Biochemist: The target is a cystatin domain-containing protein from Tetranychidae: MKLILVIAVCLIGASHQFRFGGWQTSDANSETIKDLAQVATEHRNSQINSLYYRTLVEIKSAKQQVVNGMKYELTLVLADTNCAKQDAGAKLCPVGQGAAKEECVYTIWVESTKEEPAVTSSSCTDL

The starting design is a 65-residue minibinder: DKILIAAILLEIVIRLKKYLRENPNDKEARRELRKYRKRFYRRAFRVMKSNPELKIAFILAEQAA

Predicted structure:
């Protein structure tokens, strides 16, 4: 009886996530994808030790999948700028000629019951 | 932000409706559609109440799908 109850509770708690359609290519120009790309850009700036803002210059691709909410995979190009992160116009700072660039693959999960997207993984490579 | 989450919920609802037109007997997907529609309407009402035209546009888009 106790073991059966524990198994039933575990099965309820471990219920499979509904998955719909697998990864599907998304429109990189949609406002949703642009907003999530900026979430990823702000996350990158919070993780690097530079005093200078690194700005989004391209969304190379986006994929999304309905899995207990929506999961996104974004492939982004970010570039160094000469604006300090705390400057009010840092997000509008131009990218100079020869600025160092990196390609970052971000995974972002938007749970349907949460108020904010969550970065679940990131991987960046110097270009 | 609050508009972003509502838009994502709407997109999930639209995709589930499209799927169910081709797979009408998928009970799990129908249960998920009811869940996401409820969450979508709750979010649309509460986070957009200061902009009723935006709320109406979101609801009409859901009903048209």
């Amino acid at each position: 009886m106790k073991l059966i109850l524990v198994i039933a509770v575990c099965l309820i708690g471990a219920s499979h996530q509904f998955r719909f359609g697998g990864w599907q290519t998304s429109d990189a120009n949609s406002e949703t994808i642009k907003d999530l790309a900026q979430v990823a850009t702000e996350h990158r700036n919070s993780q690097i030790n530079s005093l200078y803002y690194r700005t989004l210059v391209e969304i190379k691709s986006a994929k999304q999948q309905v899995v207990n909410g929506m999961k996104y995979e974004l492939t982004l190009v970010l570039a160094d700028t000469n604006c300090a992160k705390q400057d009010a116009g840092a997000k509008l700072c131009p990218v100079g000629q020869g600025a160092a660039k990196e390609e970052c693959v971000y995974t972002i999960w938007v749970e349907s019951t949460k108020e904010e997207p969550a970065v679940t993984s990131s991987s960046c490579t110097d270009l | 932000d609050k508009i972003l989450i509502a838009a994502i919920l709407l997109e999930i609802v639209i995709r589930l409706k499209k799927y169910l037109r081709e797979n009408p007997n998928d009970k799990e997907a129908r249960r998920e559609l009811r869940k996401y529609r409820k969450r979508f309407y709750r979010r649309a009402f509460r986070v957009m109440k200061s902009n009723p035209e935006l709320k109406i546009a979101f609801i009409l888009a859901e009903q048209a799908a």

Where does it sit?

Structural biologist: Every structure and binding outcome here is a model's prediction, not an experimental measurement. Binder helix 1 lies across the target's helical T32 and D35, strand residues Q64, V66, M70, Y72 and V110, and a loop carrying F18 and F20. Binder helix 2 meets the target's F18, G69 and the loop from S112 to E115.

Biochemist: The first trial is I5L/E32L. What happens?

Structural biologist: The pair is predicted to be damaging. Originally, I5 in binder helix 1 rests against target E115, and E32 in helix 2 against target F18. The variant cannot be placed reliably, so its new contacts are unknown and neither substitution can be singled out.

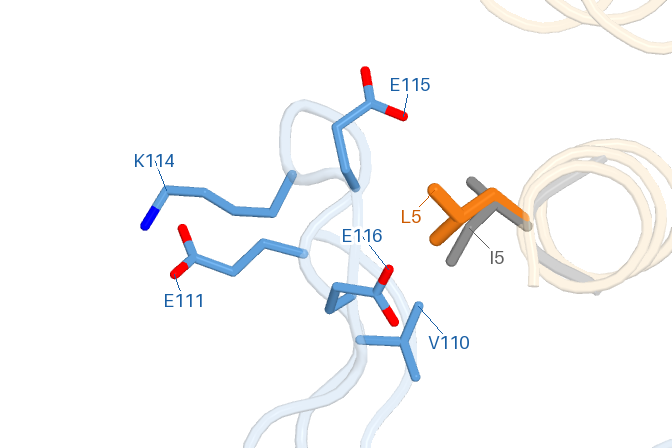
I5L overlaid on the earlier pose near target V110 and E115, with the old side chain gray, the new one orange and target residues blue. Here and below, any dashes link polar atoms that lie close in one sampled model; only those that persist from model to model count as bonds in the text.

Biochemist: What about I5V/I8A?

Structural biologist: Computed binding goes down, and the pose is uncertain. Binder I8, in helix 1, normally nestles among target T32, M70, Y72 and V110. Both substitutions shorten hydrophobic side chains and may leave gaps, though their effects cannot be separated.

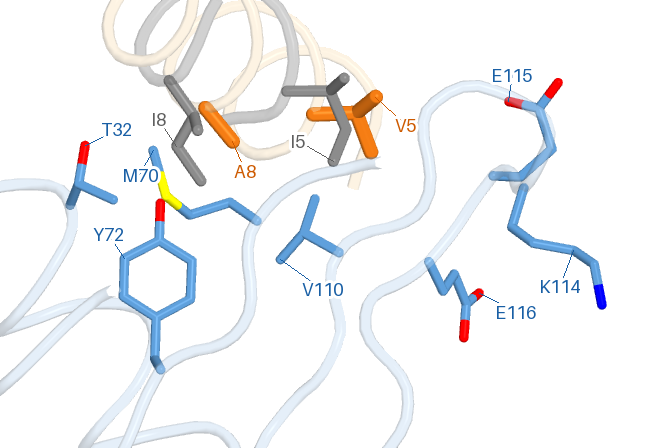
I5V/I8A with target T32, M70, Y72, V110 and E115.

Biochemist: And R15Q/A61V?

Structural biologist: It is predicted to be tolerated, with no gain, so the starting design remains the running best. In helix 1, R15 hydrogen-bonds to target Q24 and leans on Q64, whereas glutamine lies against target F18 and V66. In helix 3, A61 has no consistent partner, and valine only grazes target L11. The arginine's hydrogen bond seems dispensable.

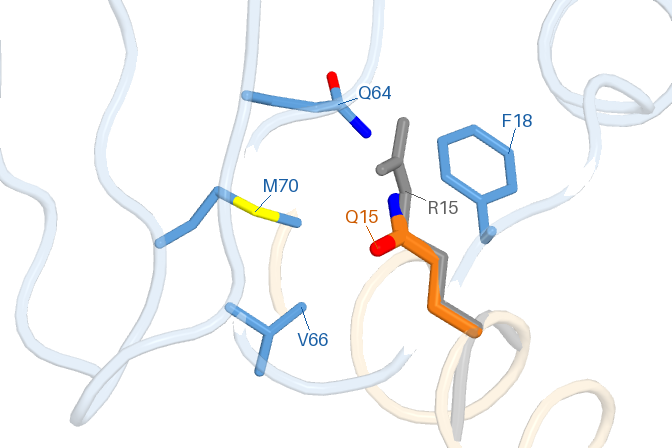
R15Q near target F18, Q64 and V66, with the old binder overlaid on the new pose.

Biochemist: How does I5P/E11F fare?

Structural biologist: The calculation disfavors it and finds no dependable pose. Binder E11, in helix 1, had hydrogen-bonded to target Q64 and touched M70. Phenylalanine cannot make that bond, and proline tends to disrupt helices, so either could be responsible.

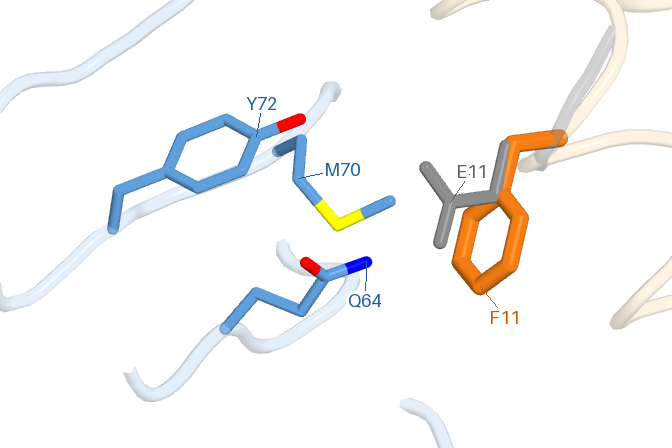
E11F overlaid on the earlier pose beside target Q64, M70 and Y72.

Biochemist: What does I14L do?

Structural biologist: Computed binding stays about level, and the substitution is not kept. I14 is in helix 1 but has no regular target partner. Leucine picks up target C10, outside the main site, to no apparent benefit.

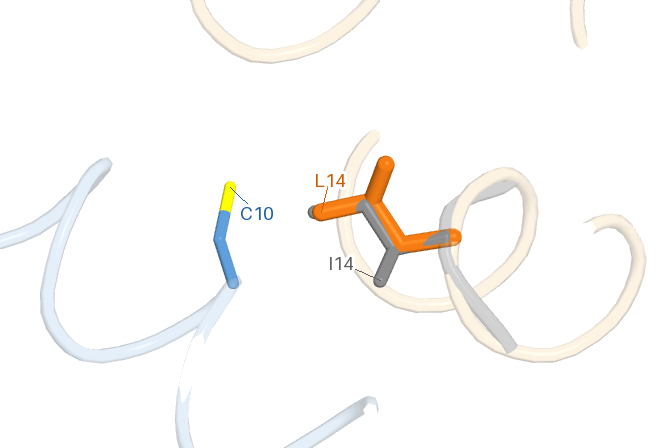
I14L near target C10, with the old binder overlaid on the new pose.

Biochemist: And E11A?

Structural biologist: That is predicted to be damaging, with no trustworthy pose. Alanine can neither hydrogen-bond to target Q64 nor reach as far toward M70. It suits helices well, so the glutamate's lost interactions are the likelier cause.

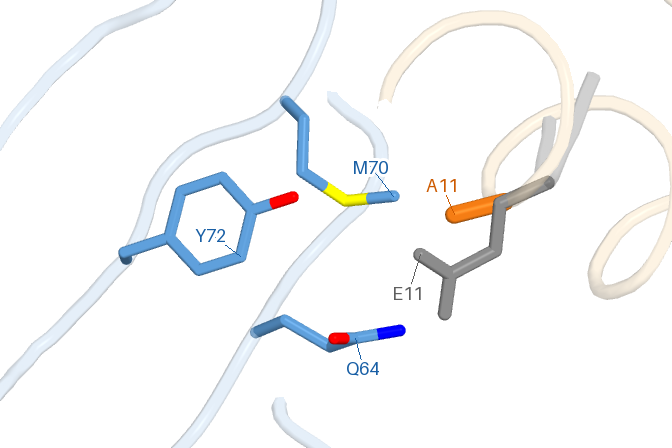
E11A with target Q64, M70 and Y72.

Biochemist: What about I8L?

Structural biologist: It is disfavored by the calculation, which cannot settle on a placement. Leucine is as large and hydrophobic as isoleucine but branches farther from the backbone. I infer that the pocket between target T32, M70, Y72 and V110 is sensitive to shape.

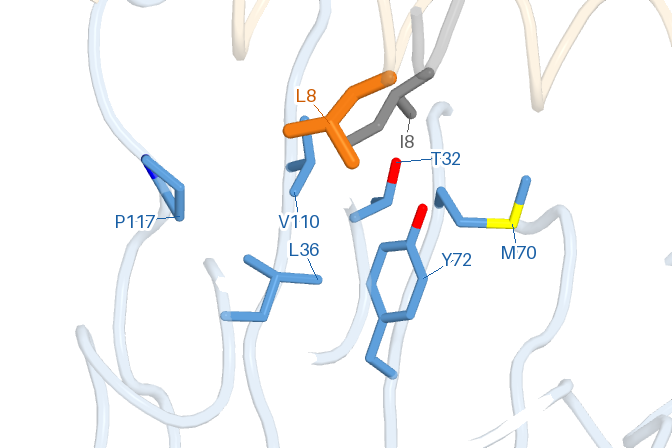
I8L among target T32, L36, M70, Y72 and V110.

Biochemist: The next trial is E32N.

Structural biologist: The prediction is that it is tolerated, though no better. Asparagine lies against target F18 as glutamate did, suggesting that this contact needs no negative charge. The running best keeps E32.

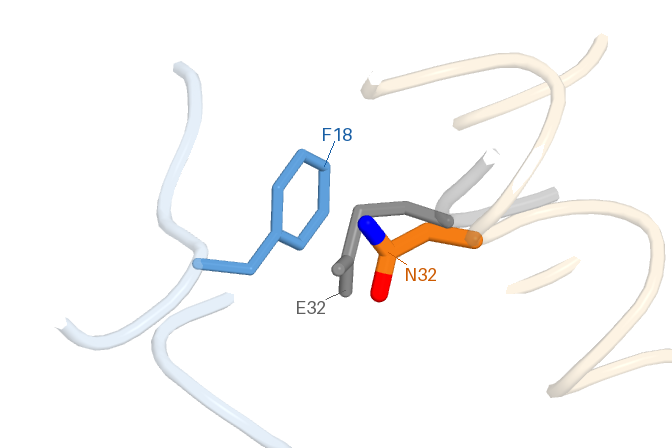
E32N beside target F18.

Biochemist: How about L4V?

Structural biologist: Down goes the computed binding, and the pose becomes unreliable. Near the start of helix 1, L4 fits against target T32, D35 and P117. Valine may be too short to span them, and is also less comfortable in a helix.

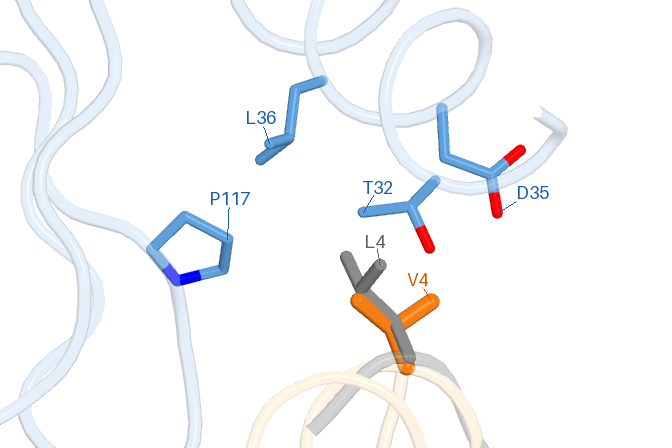
L4V overlaid on the earlier pose near target T32, D35 and P117.

Biochemist: And I12T?

Structural biologist: The calculation disfavors it, without a clear pose. I12, midway along helix 1, covers target V66, G69 and M70. Threonine is smaller and carries a hydroxyl, probably a poor match for that nonpolar patch.

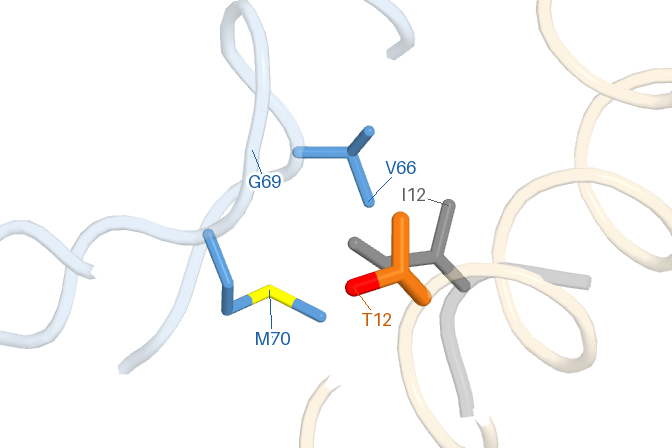
I12T with target V66, G69 and M70.

Biochemist: What comes of A29H?

Structural biologist: Computed binding is essentially unchanged. Alanine in helix 2 only brushes target F18, while histidine rests against both F18 and F20. The added contact brings no predicted gain, so the starting design is still the running best.

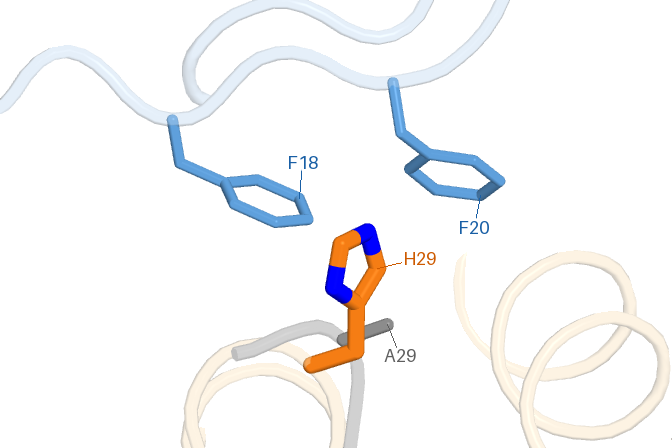
A29H beside target F18 and F20.

Biochemist: What about R15M?

Structural biologist: It is predicted to be advantageous and becomes the running best. Methionine gives up the hydrogen bond to target Q24 but touches Q24, Q64, V66 and M70, while binder R39 loses some packing against target S112. A flexible, nonpolar chain plausibly suits V66 and M70 better than charged arginine or polar glutamine does.

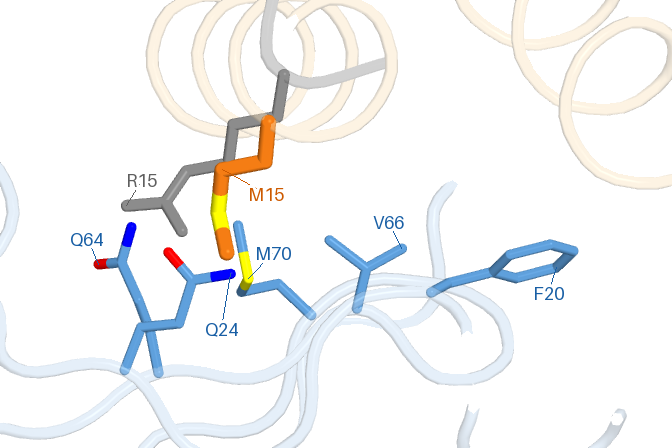
R15M among target F20, Q24, Q64, V66 and M70.

Biochemist: On that background, L9F/R43I?

Structural biologist: Computed binding goes up, and both are carried forward. In helix 1, F9 meets target S112 as leucine did. In helix 2, isoleucine gives up R43's salt bridge and only skims target E115. The pose shifts: binder I5 gains target V110 and E116, and binder R39 now hydrogen-bonds to the backbone of S112. The altered seating may explain the gain, but neither substitution can claim it alone.

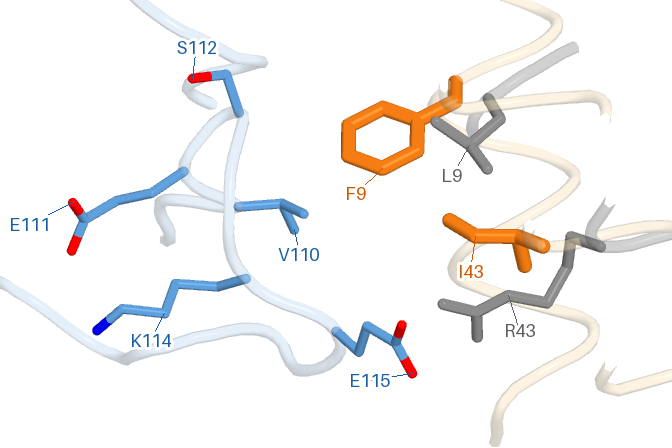
L9F/R43I with target V110, S112, K114 and E115.

Biochemist: Next is A7R.

Structural biologist: The calculation favors it, and it joins the running best. Alanine in helix 1 makes only glancing contact with target T32. Arginine is long enough to form a salt bridge with target D35, and that charge pairing probably accounts for the improvement.

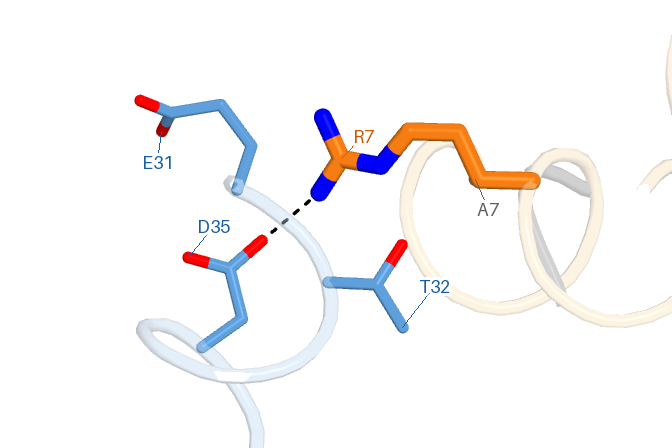
A7R near target E31, T32 and D35.

Biochemist: What happens with I12L/E32D?

Structural biologist: The pair is predicted to be tolerated but offers no advance, so it is dropped. L12 still covers target V66, G69 and M70, whereas the shorter D32 loses target F18. Binder L16 and E28 also leave F18, binder M15 leaves F20, and binder R39 gains a hydrogen bond to the target's T113 backbone. Unlike threonine, leucine keeps position 12 hydrophobic, which may be why it passes here.

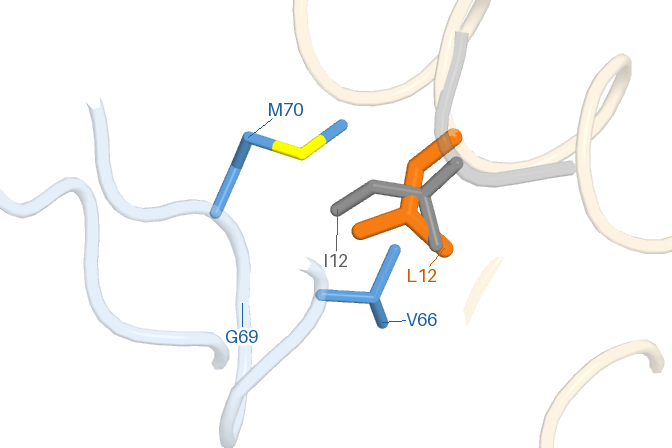
I12L with target V66, G69 and M70.

Biochemist: And L16F?

Structural biologist: Computed binding rises, making this the running best. Leucine in helix 1 touched target F18, and phenylalanine reaches F18, F20 and V66, although binder I12 lets go of V66. The larger ring seems to tie the target's aromatic loop to the neighboring hydrophobic strand surface.

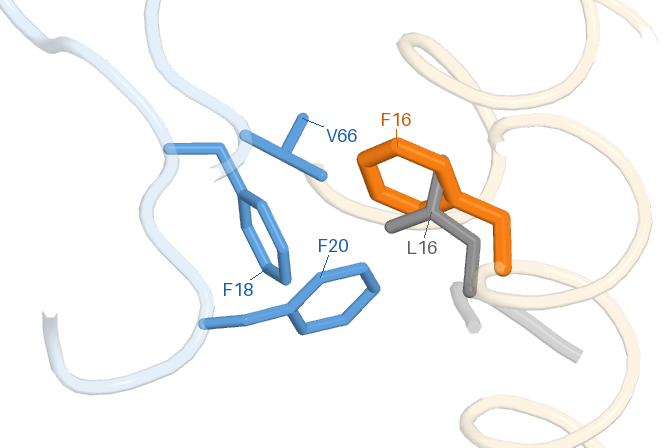
L16F among target F18, F20 and V66.

Biochemist: How does I14L/I43R turn out?

Structural biologist: It is disfavored by the calculation and not kept. Position 14 has no steady partner with either residue. R43 restores the salt bridge to target E115 and hydrogen-bonds to the backbone of S112 and K114. However, binder Y36 loses its contact with S112, and binder R39 loses its packing against T113 and trades its backbone bond at S112 for another hydrogen bond to that residue. Binder I12 regains target V66. Since I14L was neutral earlier, I suspect that R43 unsettles its neighbors, but it is not isolated here.

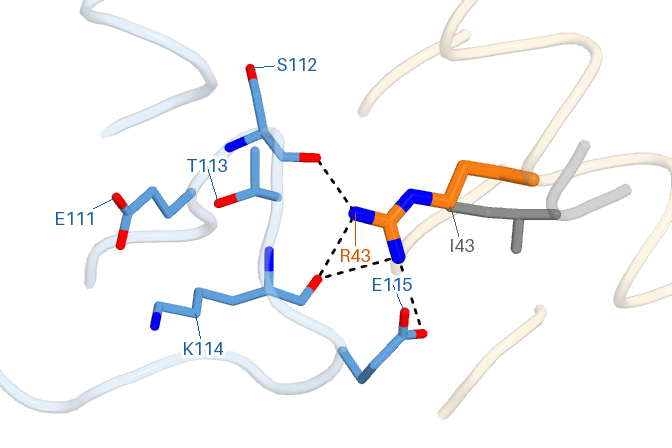
I43R with target S112, T113, K114 and E115.

Biochemist: What about Y19R?

Structural biologist: It is predicted to be damaging, so the running best keeps tyrosine. Y19, in helix 1, lies against target F18 and F20, while arginine scarcely reaches F20. Binder M15 also loses F20, and binder F16 and A29 lose F18, though I12 regains V66. The tyrosine ring appears to hold this aromatic cluster together.

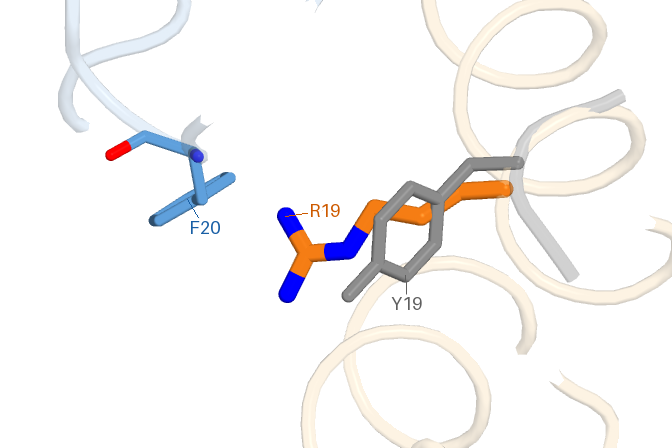
Y19R beside target F20, with the old binder overlaid on the new pose.

Biochemist: And L4H?

Structural biologist: Computed binding falls, and L4 stays. Leucine sits against target T32 and D35, whereas histidine meets D35 and Q38, and the pose moves. Binder I5 exchanges target V110, E115 and E116 for P117. A new salt bridge from binder K2 to target E116, and contact between binder I8 and target D35, apparently do not compensate. With valine also disfavored, this position seems to need both leucine's reach and its nonpolar character.

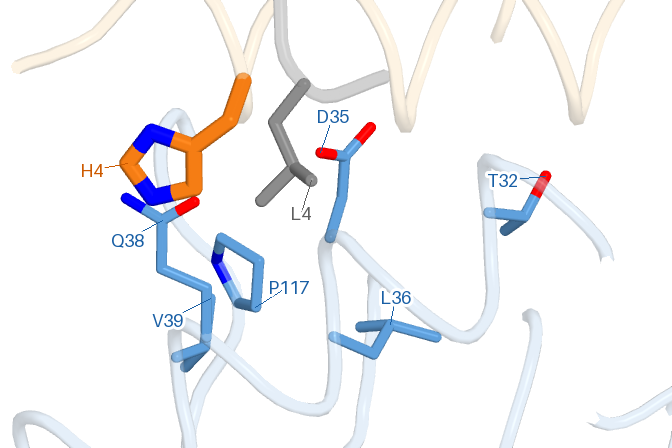
L4H near target T32, D35, Q38 and P117.

Biochemist: Which design is best overall?

Structural biologist: The one carrying A7R/L9F/R15M/L16F/R43I. Its computed binding is far better than the starting design's, and its interface is predicted with confidence.

Its sequence is: DKILIARIFLEIVIMFKKYLRENPNDKEARRELRKYRKRFYRIAFRVMKSNPELKIAFILAEQAA

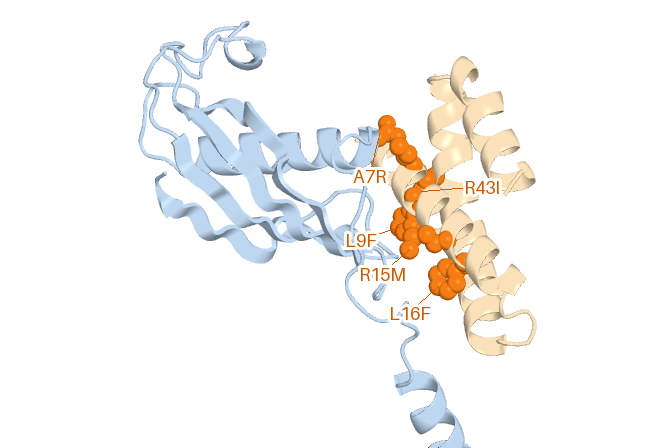
The final complex, with the target pale blue, the binder pale orange and side chains that differ from the start as orange spheres.

Biochemist: So what does this target want from a binder?

Structural biologist: The predictions favor a hydrophobic face on binder helix 1, with leucine at 4 against target T32 and D35, isoleucine at 8 against T32, Y72 and V110, and isoleucine or perhaps leucine at 12 over G69 and M70. Farther along, they favor methionine at 15 and aromatic rings at 16 and 19, gathered around target F18, F20 and V66. Binder I5 is best retained, though it was only changed in pairs, and F9 and I43 are supported as a pair.

Among polar groups, they favor arginine at 7 opposite target D35, and glutamate at 11, which ends up hydrogen-bonded to target T32. In the final model, binder Y36 and R39 hydrogen-bond to the target's backbone, while binder K2, R39 and R46 pair with target E115, although none of these was varied.

The calculations argue against shrinking or reshaping binder positions 4 and 8, putting threonine at 12, stripping the glutamate from 11, or replacing the ring at 19 with arginine. They also caution against adding contacts for their own sake: histidine at 29 brings no predicted gain, and the variant restoring arginine at 43 fares worse despite its salt bridge.